Editing a nanobody against bacterial cytidine deaminase

The target is a bacterial cytidine deaminase: MSIKIDTLIIKSKDVLKNSYSKYSNFKVGASVLGDNGKVYVGTNIENSSYGLTICAERVAIFSAVSDGVKLINKLVLTSEEDNYITPCGACRQVLSEFSNKYTEIILVNKKGEFIIKTVEELLPLAFKI

Starting nanobody (both chains are numbered sequentially): EVQLQESGGGLVQAGGSLRLSCAASGSILEDGAVGWYRQAPGKQREVVAVILADGITSYVDSVKGRFTISRDNAKNTVYLQMNSLKPEDTAVYYCNVDSDDDDDTEEWGKGTLVTVSS

Computed backbone of the complex, before any changes:
């Protein structure tokens, strides 16, 4: 049990309600616990031009980084799906930029059950310069 | 070893109020994130409300606007004020704390029973 994970799940579910997902009707909420102890949230913001859509997790990550976060301690991803959703490949690469081996990625289903993954499990052999 | 003691439960009619207390030895409640949880018969334990060390609070939708979590560091106590109680709130209520310890020990107290009669 982790109260910080429970907090992040609550925050992710709350922000999900604000999703701009008119094109997919697929709502995603994300929350980030930064190395400064603060929580940042994001939800997917779609655009009719496909490449301009921004995923929930990137909204949360960019908010955290813009506020000075250097390392993400935890990221929670929620949706309205019965199954665990996972970040897309681009979002996994963005996440890997601000994470380390201790960063926890918490994937939550509609029932509130969750699994925890590391960034390495989600993006093995990540591209590095 | 940390001991948490929940108190303040009881029998109350629908629409009534109760205030639960979570006390611990030492200052662990001051430095940690604290959560209230509840478990109804035959159901899984679920989070109700949380308060972080910096005072940020979060609530599940089913209790928003009715329940308030607060911390009194002088008394080393965390409270759950429960207003407008409904029969669906009937459960054993537990508090718990996240330490910065990686041990992630799930040591639950006995809880405090809240029964809301219709």
């Amino acid at each position: 049990m982790s109260i910080k994970i429970d907090t992040l799940i609550i925050k992710s579910k709350d922000v999900l309600k604000n999703s701009y997902s008119k094109y997919s009707n697929f709502k995603v909420g994300a929350s980030v616990l930064g190395d400064n102890g603060k929580v940042y949230v994001g939800t997917n913001i779609e655009n009719s031009s496909y490449g301009l859509t921004i995923c929930a997790e990137r909204v949360a990550i960019f908010s955290a980084v813009s506020d000075g976060v250097k390392l993400i301690n935890k990221l929670v991803l929620t949706s309205e799906e019965d199954n665990y959703i996972t970040p897309c490949g681009a979002c996994r690469q963005v996440l890997s930029e601000f994470s380390n081996k201790y960063t926890e990625i918490i994937l939550v289903n509609k029932k509130g059950e969750f699994i925890i993954k590391t960034v390495e499990e989600l993006l093995p052999l990540a591209f590095k310069i | 070893e940390v001991q948490l003691q929940e108190s303040g439960g009881g029998l109350v009619q629908a629409g009534g109020s109760l205030r639960l207390s979570c006390a611990a030895s030492g200052s662990i409640l001051e430095d940690g994130a604290v959560g209230w949880y509840r478990q109804a018969p035959g159901k899984q334990r679920e989070v109700v409300a949380v308060i972080l060390a910096d005072g940020i609070t979060s609530y599940v939708d089913s209790v928003k606007g009715r329940f308030t979590i607060s911390r009194d560091n002088a008394k080393n106590t965390v409270y759950l004020q429960m207003n407008s109680l409904k029969p669906e709130d009937t459960a054993v209520y537990y508090c718990n704390v996240d330490s910065d310890d990686d041990d992630d020990t799930e040591e639950w107290g006995k809880g405090t029973l809240v029964t809301v009669s219709s």

All structures and binding outcomes here came from computation, and none was measured.

1. The first design put G35D into the starting nanobody, the initial baseline. G35, in CDR1, only grazed target I3. The modelled interface deteriorated sharply, and no reliable binding arrangement emerged. Aspartate probably brought unwelcome bulk and charge next to a hydrophobic target side chain.

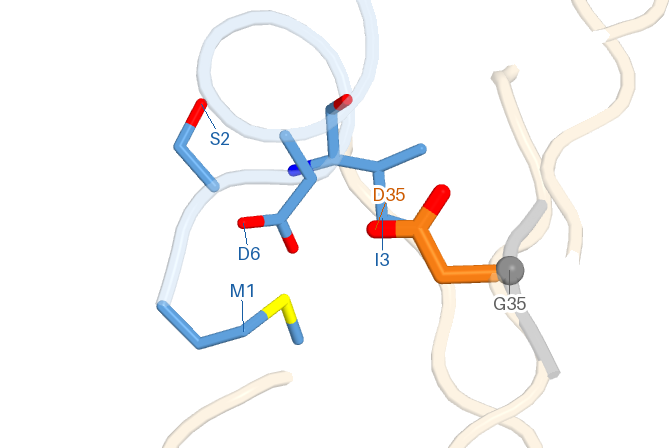
G35D laid onto the baseline pose near target M1, S2, I3 and D6, with the old side chain gray, the new one orange and target residues blue. Here and below, any dashes link polar atoms that lie close in one sampled model; the text follows the consensus of the predictions, so the two can differ.

2. L52R replaced a CDR2 leucine that rested against target T7. The edit was predicted to be harmful. The complex could not be placed with confidence, so the cause is uncertain, but a long, charged arginine may be a poor substitute for leucine's compact nonpolar surface.

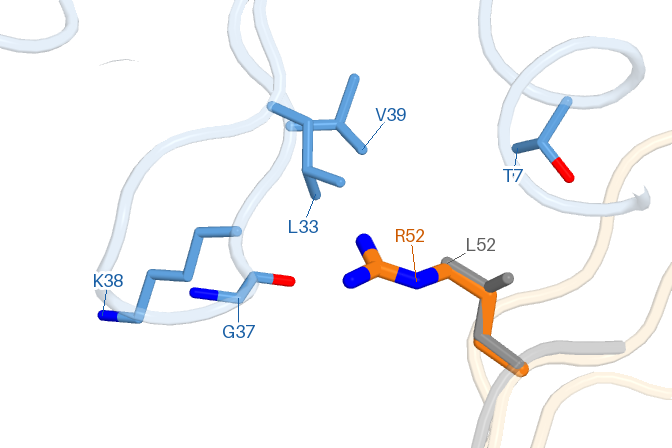
L52R laid onto the baseline pose, with target T7, K38 and V39.

3. A33V enlarged a CDR1 alanine lying against target I3. This was predicted to be neutral. Valine kept the same contact, suggesting room for a slightly larger nonpolar group but little to gain from it.

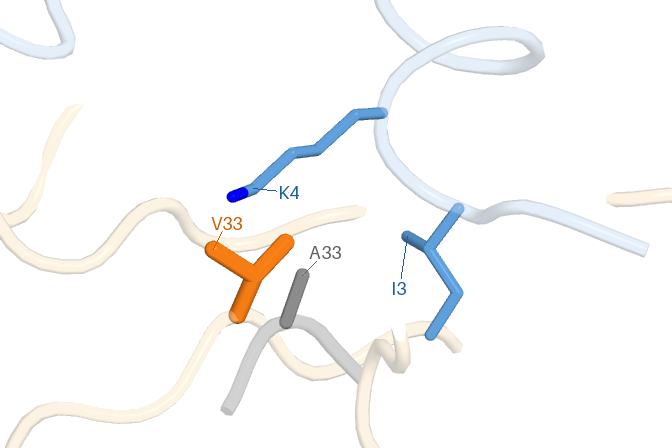
A33V with target I3 and K4.

4. V34T changed the next CDR1 residue, which had only marginal contact with target I3. The modelled interaction stayed about the same. Threonine, similar in shape to valine, remained just as peripheral. Binder D98 lost its hydrogen bond to the backbone of target K4, at no evident cost.

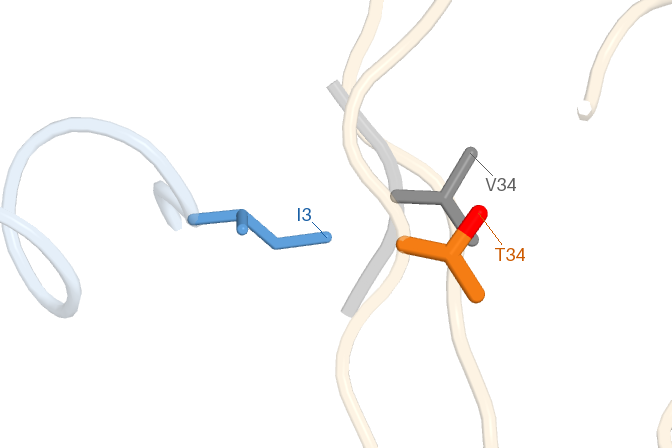
V34T with target I3.

5. In CDR3, D104H replaced an aspartate that just brushed target M1. The edit was predicted to be harmless, though it brought no gain. Histidine settled against M1 while binder E106 lost its hydrogen bond to the M1 backbone, so the two changes may have cancelled. The baseline was still the starting sequence.

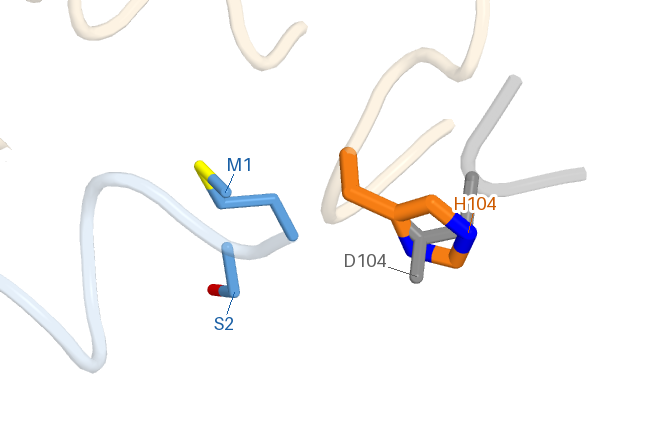
D104H with target M1 and S2, the old binder laid onto the new pose.

6. S58M lengthened a CDR2 serine that sat against target I10. The modelled interaction got much weaker, with no dependable pose. Methionine would normally suit an isoleucine neighbour, so lack of space is a plausible explanation.

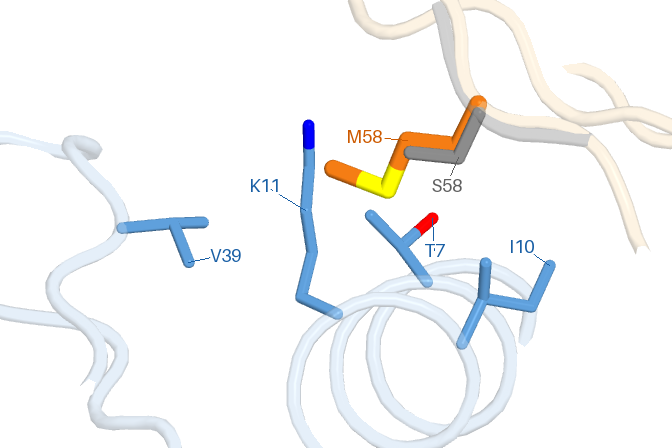
S58M laid onto the baseline pose, with target T7, I10, K11 and V39.

7. S58N swapped the same serine beside target I10 for asparagine. It was predicted to be strongly deleterious, and again no convincing complex formed. With polar and nonpolar replacements both faring badly, size seemed to matter more here than polarity.

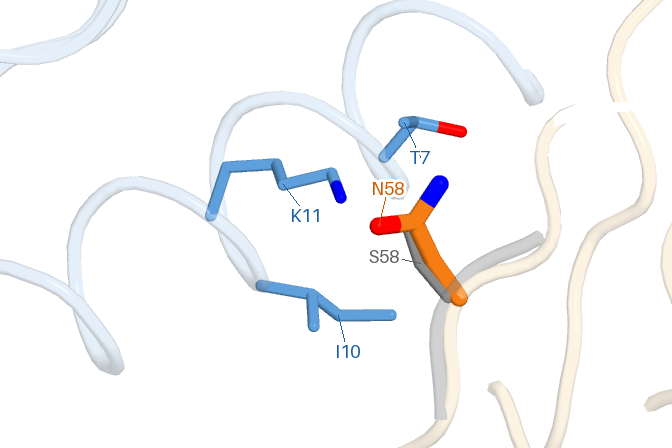
S58N laid onto the baseline pose, with target T7, I10 and K11.

8. D98Y altered a CDR3 aspartate that touched target S2 and I3 and hydrogen-bonded to the backbone of I3 and K4. The modelled interface deteriorated. Tyrosine lay against I3 and K4 but made neither bond. Binder Y37 also lost contact with I3, and binder E106 its bond to M1, although the backbone of binder T57 gained one to target K11. A carboxylate probably suits the exposed backbone NH groups at the start of this target helix better than a ring does.

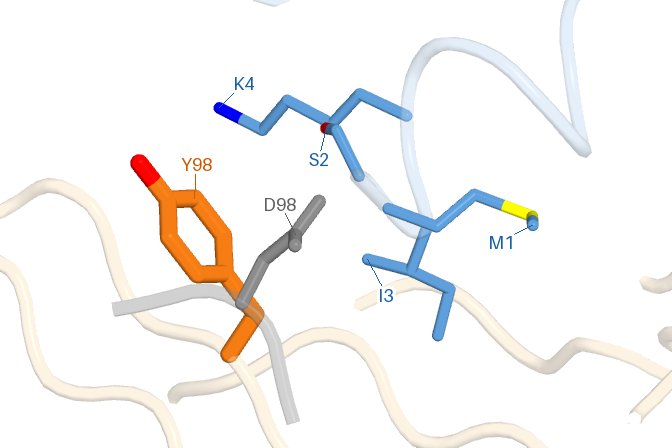
D98Y with target M1, S2, I3 and K4.

9. V50H changed a CDR2 valine nestled against target I3 and T7. The edit was predicted to be very harmful, leaving no trustworthy pose. A larger, polar ring likely did not fit this snug, mostly nonpolar spot.

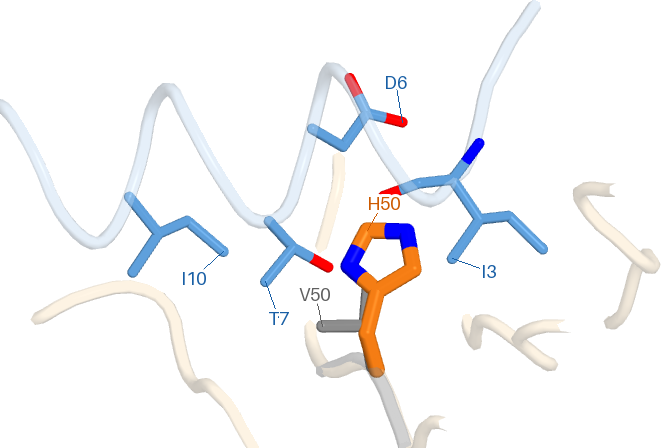
V50H laid onto the baseline pose, with target I3, D6, T7 and I10.

10. L52Q returned to the leucine against target T7, this time with an uncharged polar side chain. The modelled interaction got weaker, and the binder's placement was uncertain. Charge alone therefore seemed unlikely to explain the arginine result, since both edits gave up leucine's branched, nonpolar end.

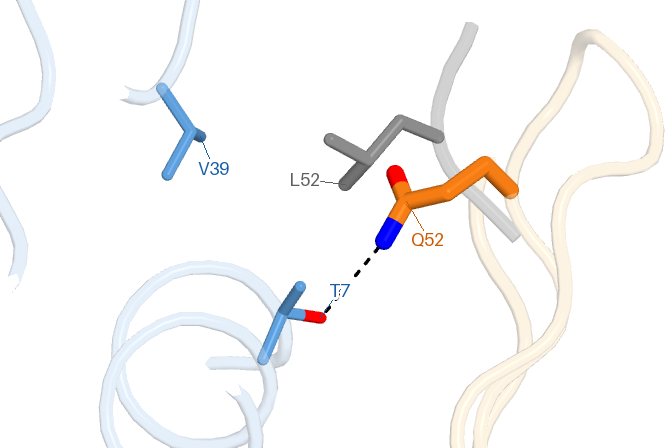
L52Q with target T7 and V39.

11. V97Y put an aromatic ring at a CDR3 position that made only glancing contact with target I3. The modelled interface improved, and this design became the baseline. Tyrosine itself still hardly reached I3. Binder framework residue R45 gained contact with target M1, while binder D98 lost both of its bonds to the target backbone. These contacts do not readily explain the gain, which may have come indirectly through the shape of CDR3.

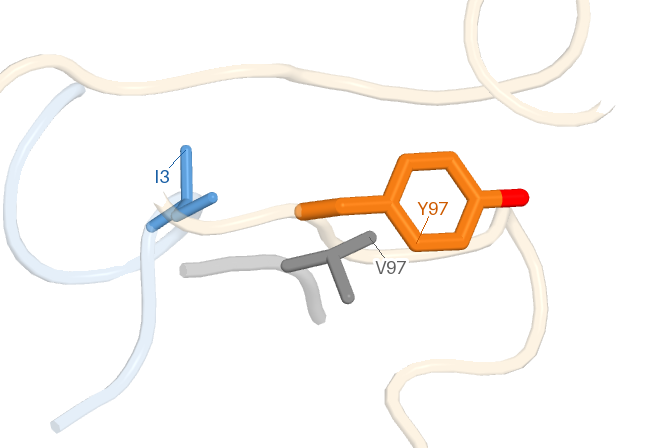
V97Y with target I3.

12. D102W, made on the V97Y baseline, replaced a CDR3 aspartate with no consistent target contact. It was predicted to be deleterious. Tryptophan reached target N73 and the binder shifted. Binder V50 and L52 now met target I10 in place of V47 and V60, and the backbone of binder S99 bonded to target K4. The new ring may have drawn the nanobody away from a better fit along the helix.

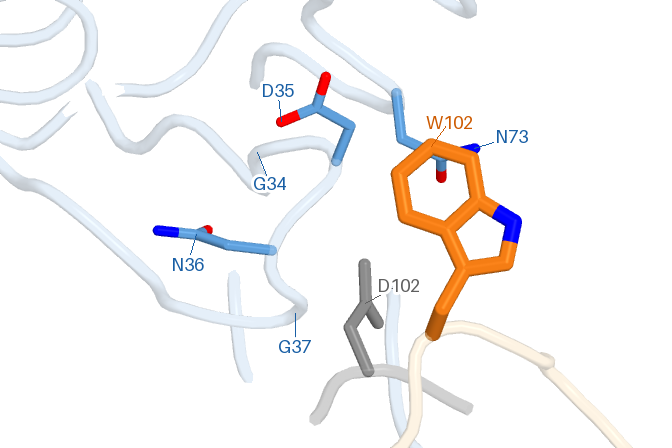
D102W with target G34, D35, N36, G37 and N73, the old binder laid onto the new pose.

13. L52E placed an acid where leucine contacted target T7. Compared with the V97Y baseline, the modelled interaction got weaker. Glutamate hydrogen-bonded to T7 and touched target I3, but the pose moved. Binder A33, V50 and N96 picked up target K4, while binder Y37 lost M1 and I3, and R45 lost M1. As with arginine and glutamine, a polar end apparently could not replace leucine's nonpolar contact.

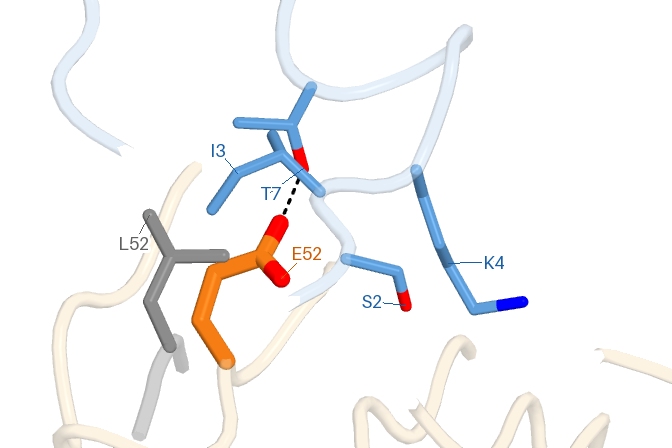
L52E with target S2, I3, K4 and T7.

14. D98E added one methylene to the CDR3 aspartate, which in the V97Y baseline touched only target I3. The edit was predicted to be beneficial and joined V97Y in the baseline. Glutamate contacted target S2 and I3, hydrogen-bonded to S2 and to the backbone of I3 and K4, and formed a salt bridge with K4. The backbone of binder S99 also bonded to K4, and binder D103 paired with target K74, though near the like-charged target E104. Unlike tyrosine, glutamate kept the carboxylate, and its extra reach probably let it cap the helix.

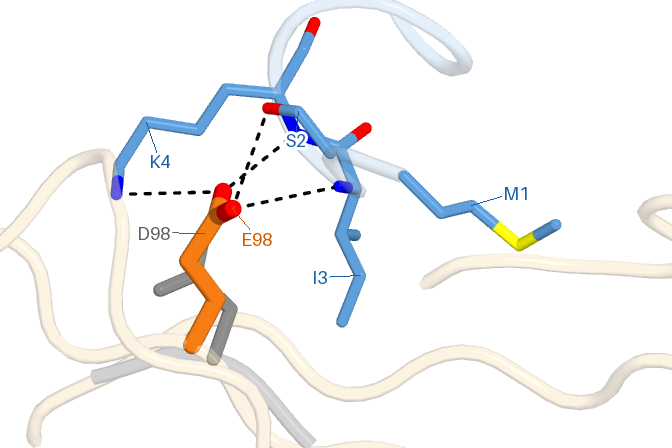
D98E with target M1, S2, I3 and K4.

15. I56E changed a CDR2 isoleucine at the fringe of target K11. The modelled interaction got stronger than in the V97Y/D98E baseline, and the edit was kept. Glutamate lay along K11 and formed a salt bridge with it, likely turning a marginal contact into a useful charge pair.

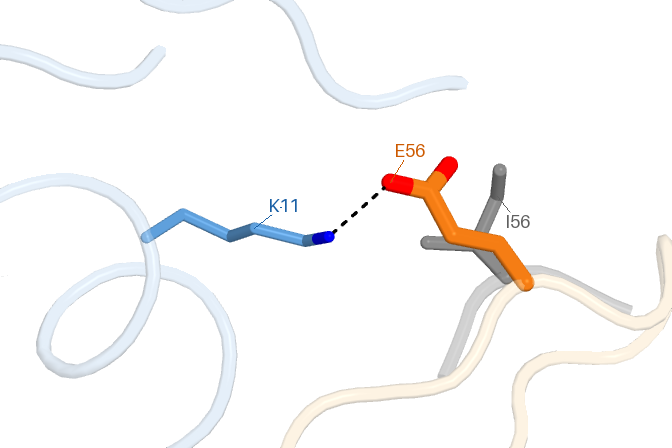
I56E with target K11.

The best design combined I56E, V97Y and D98E. Its predicted binding was far better than the start's, although the modelled interface was only moderately certain.

Final sequence: EVQLQESGGGLVQAGGSLRLSCAASGSILEDGAVGWYRQAPGKQREVVAVILADGETSYVDSVKGRFTISRDNAKNTVYLQMNSLKPEDTAVYYCNYESDDDDDTEEWGKGTLVTVSS

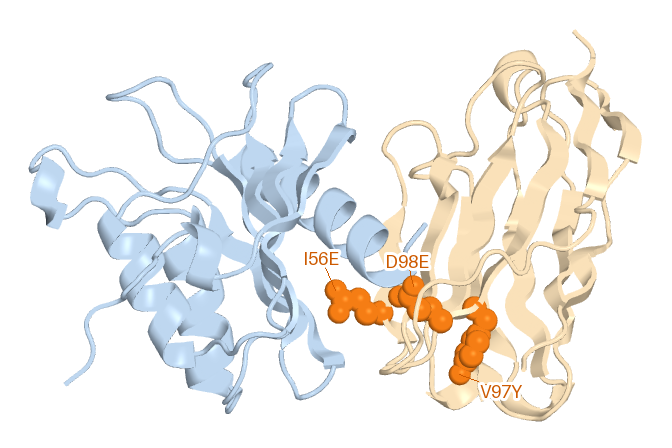
The whole final complex, with the target pale blue, the binder pale orange and side chains that differ from the start as orange spheres.

Against this target, the predictions favor a close, largely nonpolar fit along the N-terminal helix. Binder A33, V47, V50, L52, S58 and V60 covered target I3, T7 and I10, while binder Y37 hydrogen-bonded to target D6 and joined R45 and W108 around target M1. On the binder, they favor keeping glycine at 35, a small residue at 58, valine at 50 and leucine at 52. Position 33 accepted alanine or valine, and tyrosine was preferred at 97 for unclear reasons.

Around that core, the models favor complementary charges: glutamate at binder 98 for the helix start and target K4, and glutamate at 56 for target K11. Binder D61 and K64 paired with target K17 and D14, respectively, but were never varied. The changes to avoid are added bulk or polar groups at binder 35, 50 and 52, larger side chains at 58, and the aromatic rings tried at 98 and 102.